Mutating a nanobody against a cystatin-like protein

The target was a cystatin-like protein from Elasmobranchii, possibly one domain of it: MAIDWQCRCAFIHIVFISVSTINQGLGSKSIHPHDKEVQNSLDFAVESFNTFSKDDHLFKVTRVVSARVEDLGGLLYILDAKLGRTQCRKGADENLTSCSSTEVAGLAKKFLCHFEVLSTFWRDEKYILQSNCKPLSRQE

The starting nanobody, numbered sequentially rather than by an antibody scheme: EVQLVESGGGLVQTGDSLRLSCAASGSDLSDSTFAWFRQAPGKQRELVARVDDDGSTEYADFAKVRFTISRDTAKQTVYLQMSSLRPEDTAVYYCAVFPPRFLYWGQGTQVTVSS

Here is the predicted structure of the unmutated complex.
């Protein structure tokens, strides 16, 4: 009697651990960086990055390193991109598309960012699952 | 720091019912959408049901008759009542919450339906 209970508990823990490791990147496929939804997802992620950034200038995508898409109750865009500091200040009512990336020493900042953006099927809405950015100290 | 903890999964037989719970903590999520997703082995994760902050619900076609999503706003807890379970319902069930702009997942709870 007591043995049967302990076996059930152990089995449940084993199954839980195995399942929790399955989901990373499985079933994703490459998608062209110029795809419209890749660009829309990057714009959404970069808007969020700029909203929470403590820098007084806006950043924009300077290079898409990779783009992948996965079906996950919507389309999950898995994006690696380089962001660069622009000449435009936050709150100056400037259009980000007209902002140049700065190449001026002392003003240039770059990040390598990993974004995961879900576009849901039931609404035309986007959500950020991951937004992790590392500063880049030199061009690689 | 939003955290989601699912519970209520387990091994059941065809025709059984099961109630999943998901408790959210770390932020005020009263104005957020909650949802359940599931992922069967070798398949992609799919929406099961969602409930908005105003109580509106939407269901995947396979869930409309047999599953019911509900929430307790005071406890920040969402539930999935599953009835007439079938072997094809076997999956890891994930709770999700959608505050503005962001999505957070739980770790998942296994549901296994034996024939």
């Amino acid at each position: 009697m007591a043995i049967d209970w302990q076996c059930r508990c152990a089995f449940i823990h084993i199954v839980f651990i195995s399942v929790s490791t399955i989901n990373q990147g499985l079933g994703s496929k490459s998608i062209h960086p110029h795809d419209k939804e890749v660009q829309n997802s990057l714009d959404f992620a970069v808007e969020s990055f700029n909203t929470f950034s403590k820098d007084d200038h806006l950043f924009k995508v300077t290079r898409v390193v990779s783009a992948r898409v996965e079906d996950l109750g919507g389309l999950l865009y898995i994006l690696d991109a380089k962001l660069g500091r622009t000449q435009c200040r936050k709150g100056a009512d400037e259009n980000l598309t007209s902002c140049s990336s700065t190449e001026v020493a002392g003003l240039a900042k770059k990040f390598l960012c990993h974004f995961e953006v879900l576009s849901t099927f039931w609404r035309d809405e986007k959500y950020i699952l991951q937004s992790n950015c590392k500063p880049l100290s030199r061009q690689e | 720091e939003v955290q989601l903890v699912e519970s209520g999964g387990g091994l059941v037989q065809t025709g059984d019912s099961l109630r999943l719970s998901c408790a959210a903590s770390g932020s005020d999520l009263s104005d957020s959408t909650f949802a359940w997703f599931r992922q069967a082995p070798g398949k992609q994760r799919e929406l099961v049901a969602r409930v908005d902050d105003d109580g509106s619900t939407e269901y995947a076609d396979f869930a409309k008759v047999r599953f019911t999503i509900s929430r307790d706003t005071a406890k920040q807890t969402v539930y999935l009542q599953m009835s007439s379970l079938r072997p094809e319902d076997t999956a890891v069930y994930y709770c999700a919450v959608f505050p503005p702009r962001f999505l957070y997942w739980g770790q998942g709870t296994q549901v296994t339906v034996s024939s």

All structures and binding outcomes here were computed, and none was measured.

The first variant was R101G, in the binder's CDR3. The starting design had no reliable pose, so the partners of Arg101 were unknown. Compared with this parent, the variant's predicted binding was worse. It had no reliable pose either, leaving no contacts to explain the result.

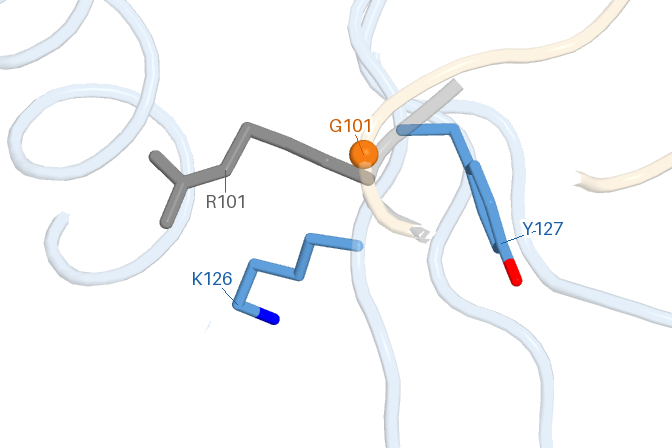
R101G near target Lys126 and Tyr127, with the parent laid onto the variant's pose, the old side chain gray, the new residue orange and target residues blue. Only one of the repeated predictions is pictured each time, with dashes for its possible hydrogen bonds; the discussion ignores those that don't recur across predictions.

D52Q+F98Y+L103E changed one CDR2 and two CDR3 residues, none with known contacts. With these mutations, the binder was predicted to hold the target less firmly. They removed one negative charge and added another, along with a hydroxyl, but the pose stayed uncertain and their effects could not be separated.

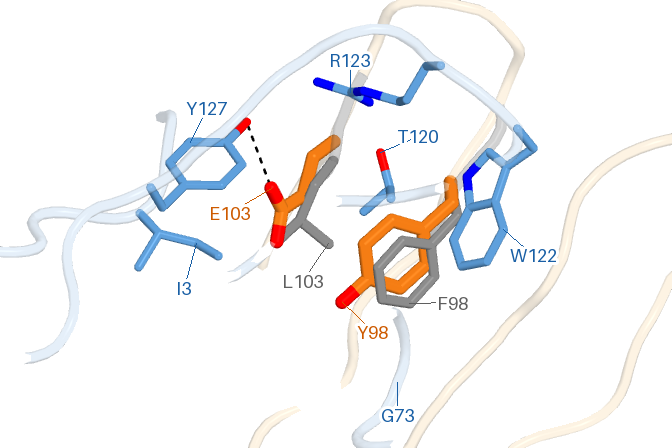
L103E and F98Y, overlaid with the parent, near target residues including Trp122, Arg123 and Tyr127.

F98S exchanged an aromatic ring in CDR3, its partners unknown, for a small polar side chain. On this prediction, it would make binding weaker. No dependable pose emerged, though the loss of hydrophobic surface was a plausible cause.

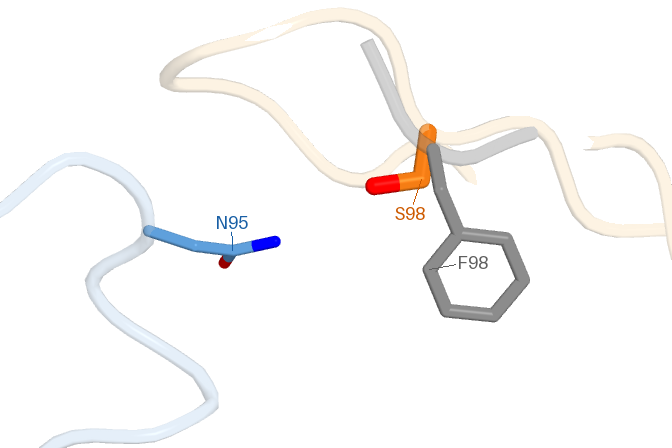
F98S, overlaid with the parent, near target Asn95.

D52N+E58K+P100R made CDR2 and CDR3 more positive, again at positions without established contacts. The combination lowered predicted affinity. With the pose unresolved, neither the charge nor any single mutation could be blamed.

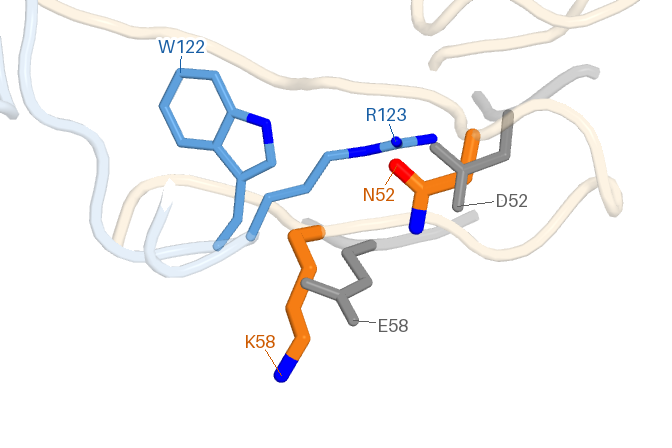
D52N and E58K with target Trp122 and Arg123.

P99G replaced a CDR3 proline whose partners were unknown. Computed affinity for the target worsened. Glycine may have loosened the loop, but there was no trustworthy pose to check that against.

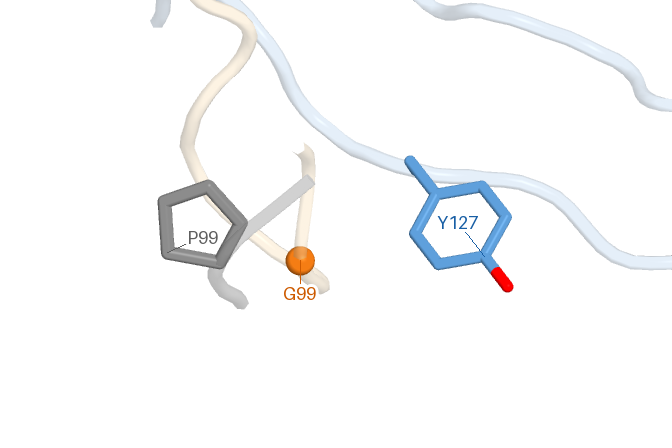
P99G, overlaid with the parent, near target Tyr127.

R101A cut the binder's Arg101, still without assigned contacts, back to a methyl group. Against the parent, its modelled binding was judged worse. The pose remained uncertain, so it was unclear why neither alanine nor glycine suited this background.

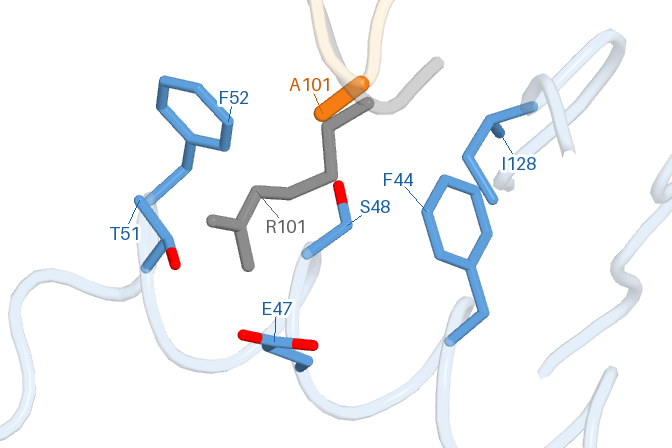
R101A with target residues including Phe44, Glu47, Phe52 and Ile128.

L29F+P99H+R101G combined a larger CDR1 side chain with two CDR3 mutations, all at positions with unknown partners. The binder was expected to grip the target less firmly. It could not be placed reliably, and contacts offered no explanation.

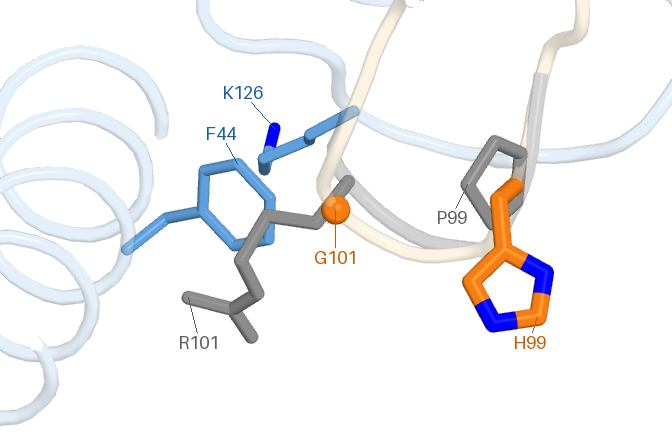
R101G and P99H, overlaid with the parent, near target Phe44 and Lys126.

L103V, also made in the starting design, shortened a CDR3 side chain with no known contacts. On this prediction, binding would be far stronger, and the variant became the parent. A well-defined pose appeared, with binder Val103 resting against target Tyr127 and Leu129 and forming a backbone-to-backbone hydrogen bond with target Ile128. Those residues lie in a strand, and a side chain smaller than leucine may have let the two backbones come close enough to pair.

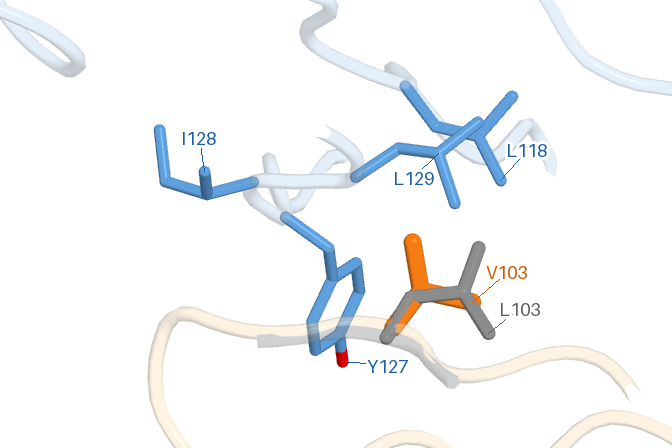
L103V with target Leu118, Tyr127, Ile128 and Leu129.

R101G was then made in the new parent. Here binder Arg101 lay against target Phe44 and Phe52, formed a salt bridge with Glu47 and shared a backbone hydrogen bond with Ile128. The mutation lowered predicted affinity sharply. The pose became uncertain, suggesting that this parent relied on the arginine's packing and charge, or could not tolerate a more flexible loop.

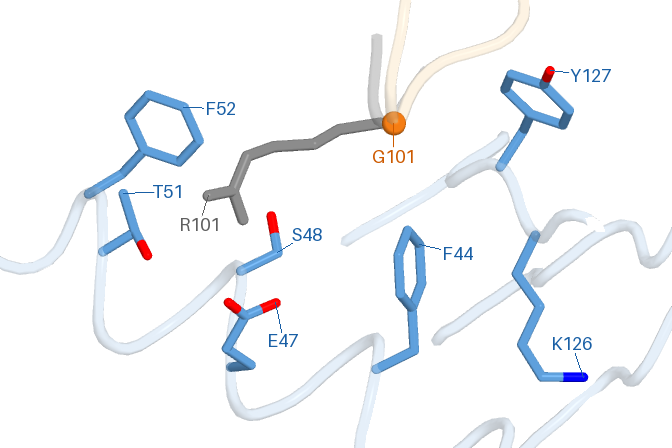
R101G laid onto the parent's pose, near target residues including Phe44, Glu47 and Phe52.

P99H altered a CDR3 proline that only grazed target Tyr127. Predicted affinity was roughly maintained, and the parent was kept. His99 also just brushed Tyr127, but the pose moved. Binder Asp31 gained a backbone hydrogen bond to target Arg123, and binder Thr33 gained packing and a hydrogen bond with target Trp122. Meanwhile, binder Phe37 and Leu47 came away from Trp122, and binder Asp52 lost its salt bridge to Arg123. The gains and losses may have cancelled out.

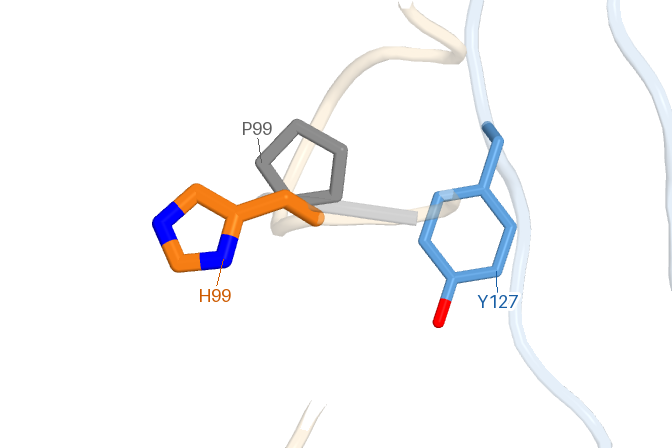
P99H beside target Tyr127.

L29F enlarged a CDR1 residue that had no consistent contact with the target. Its predicted binding was judged far worse than the parent's. The variant had no reliable pose, and direct contacts did not explain why. This part of CDR1 often packs into the nanobody itself, so the ring may have distorted the loop.

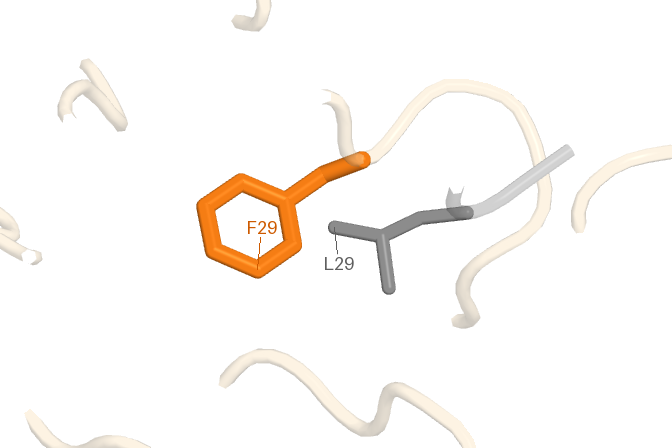
L29F, with no target residue close enough to be drawn.

F102V removed a CDR3 ring that sat against target Phe52 and Ile128. With valine, the modelled binder held the target much less firmly. The defined pose was lost, probably because valine was too short to bridge those hydrophobic residues, one in a helix and the other in a strand.

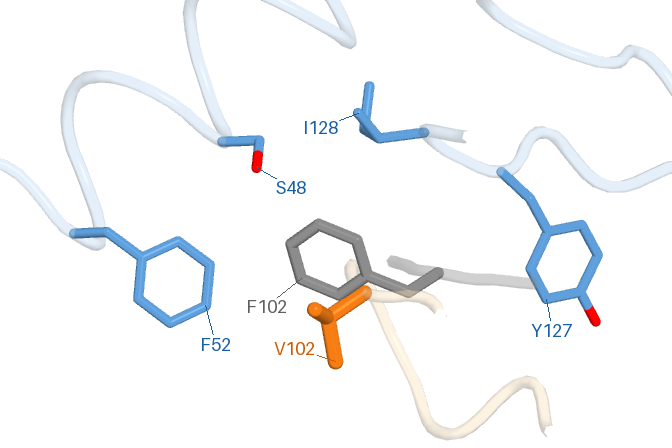
F102V with target Ser48, Phe52, Tyr127 and Ile128.

F98W enlarged the CDR3 ring nestled among target Leu118, Trp122 and Tyr127. By this prediction, it would make binding far weaker. The binder could no longer be placed with confidence. Tryptophan kept the aromatic character, so the likely problem was fitting its larger ring system into that space.

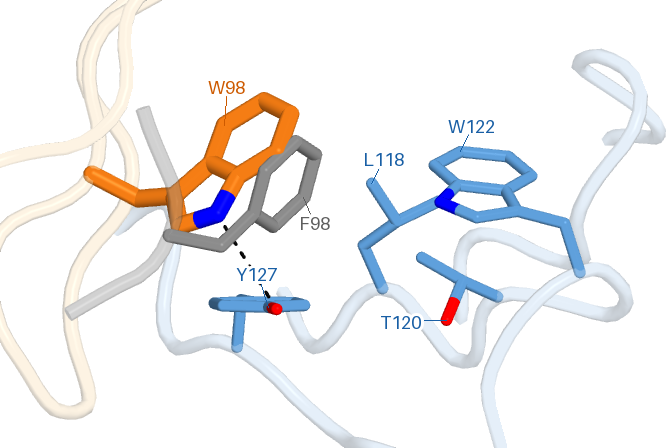
F98W with target Leu118, Thr120, Trp122 and Tyr127.

R50D reversed the charge of a CDR2 residue that lay against target Trp122. It lowered computed affinity. In a shifted pose, Asp50 formed a salt bridge with target Arg123 but lacked the tryptophan contact. Arginine's long chain and flat, positive end suit an aromatic face, and the new charge pair apparently did not make up for losing them.

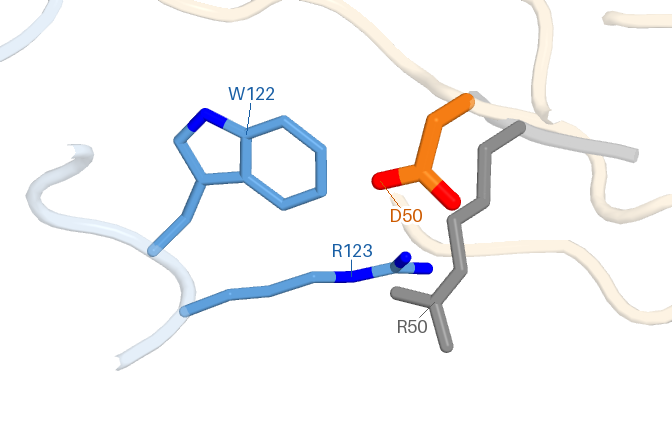
R50D with target Trp122 and Arg123.

D53E+R101G+V103G changed both CDR2 and CDR3. In the parent, Asp53 had no lasting target contact, Arg101 engaged target Phe44, Glu47 and Phe52, and Val103 touched target Tyr127 and Leu129. Both CDR3 residues also hydrogen bonded to the backbone of target Ile128. Predicted affinity improved, and this variant became the parent.

The longer Glu53 formed a salt bridge with target Arg123, while both glycines kept their backbone bonds to Ile128 despite losing the side-chain contacts. As the pose shifted, binder Leu47 gained a backbone hydrogen bond with target Leu72, and binder Phe37 left target Trp122. R101G alone had hurt in both earlier parents, so its effect seemed to depend on the mutations around it. The new salt bridge or a different fit of the slimmer loop may have compensated, but no single mutation could be credited.

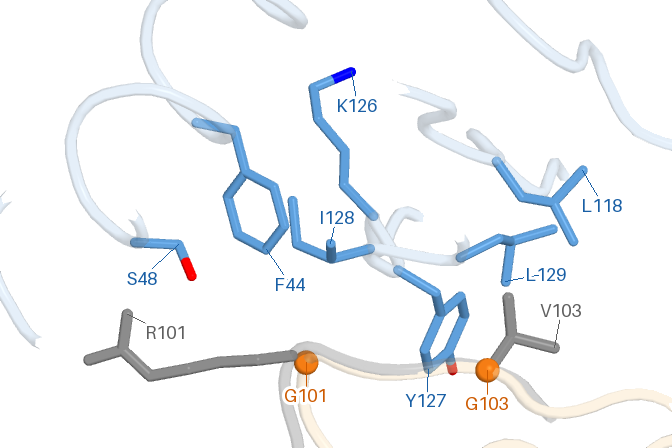
R101G and V103G with target residues including Phe44, Tyr127, Ile128 and Leu129.

E58G removed an acidic CDR2 side chain that made no persistent target contact. Against the parent, its predicted binding was judged better, and it was carried forward. Gly58 made no persistent contact either, so its contacts did not explain the gain. The pose shifted, and perhaps less charge or more backbone freedom helped nearby residues settle.

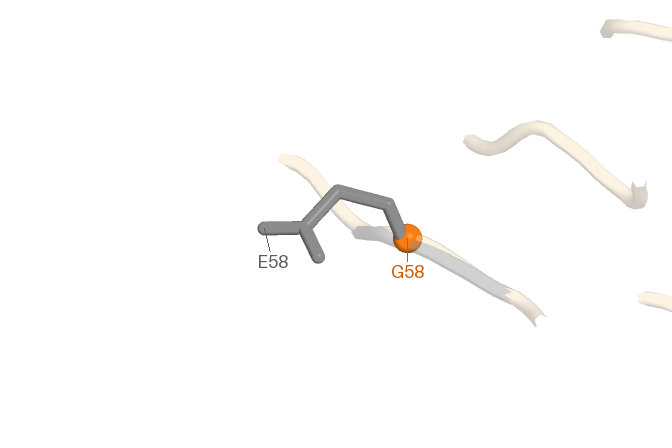
E58G, with the parent laid onto the variant's pose and no target residue near enough to be drawn.

F102V was made in this parent too, where binder Phe102, now between two glycines, still met target Phe52 and Ile128. The binder was predicted to hold the target less firmly. The pose moved, and Val102 only skimmed target Tyr127 and Ile128, without reaching Phe52. As before, valine probably lacked the ring's reach and surface.

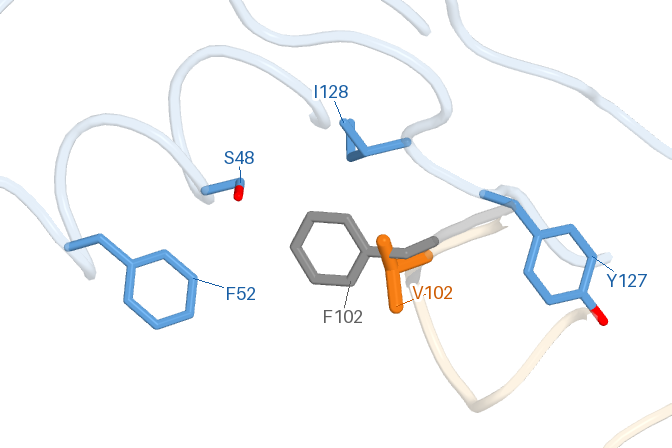
F102V in the E58G parent, with target Ser48, Phe52, Tyr127 and Ile128.

The best design overall was the E58G variant, which carried D53E+E58G+R101G+L103G relative to the start. It had a confidently modelled interface and was predicted to bind far better than the starting nanobody.

Its sequence: EVQLVESGGGLVQTGDSLRLSCAASGSDLSDSTFAWFRQAPGKQRELVARVDEDGSTGYADFAKVRFTISRDTAKQTVYLQMSSLRPEDTAVYYCAVFPPGFGYWGQGTQVTVSS

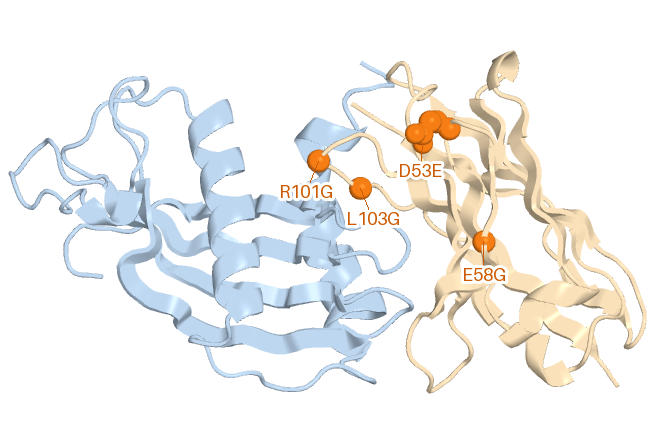
The whole final complex, with the target pale blue, the binder pale orange and the side chains that differ from the start as orange spheres.

For this target, the predictions favored a CDR3 that paired its backbone with target Ile128 through binder positions 101 and 103. Position 103 did better with residues smaller than leucine, while glycine at 101 succeeded only alongside D53E and V103G. Two phenylalanines supplied hydrophobic packing: binder Phe98 against target Leu118, Trp122 and Tyr127, and binder Phe102 against target Phe52 and Ile128.

At the target's Trp122 and Arg123 loop, the favored design surrounded the tryptophan with binder Thr33, Leu47 and Arg50, and met the arginine with the acidic Asp52 and Glu53. Glycine was preferred to glutamate at binder position 58. The framework also made contacts, though no mutation tested them: Phe37 and the Leu47 backbone with target Leu72, Gln44 with target Gly27 and Asp71, and Trp105 with target Leu129.

The predictions argued against shrinking or enlarging binder Phe98, shortening Phe102, putting phenylalanine at position 29, removing Arg101 on its own, or trading the packing of Arg50 for a salt bridge.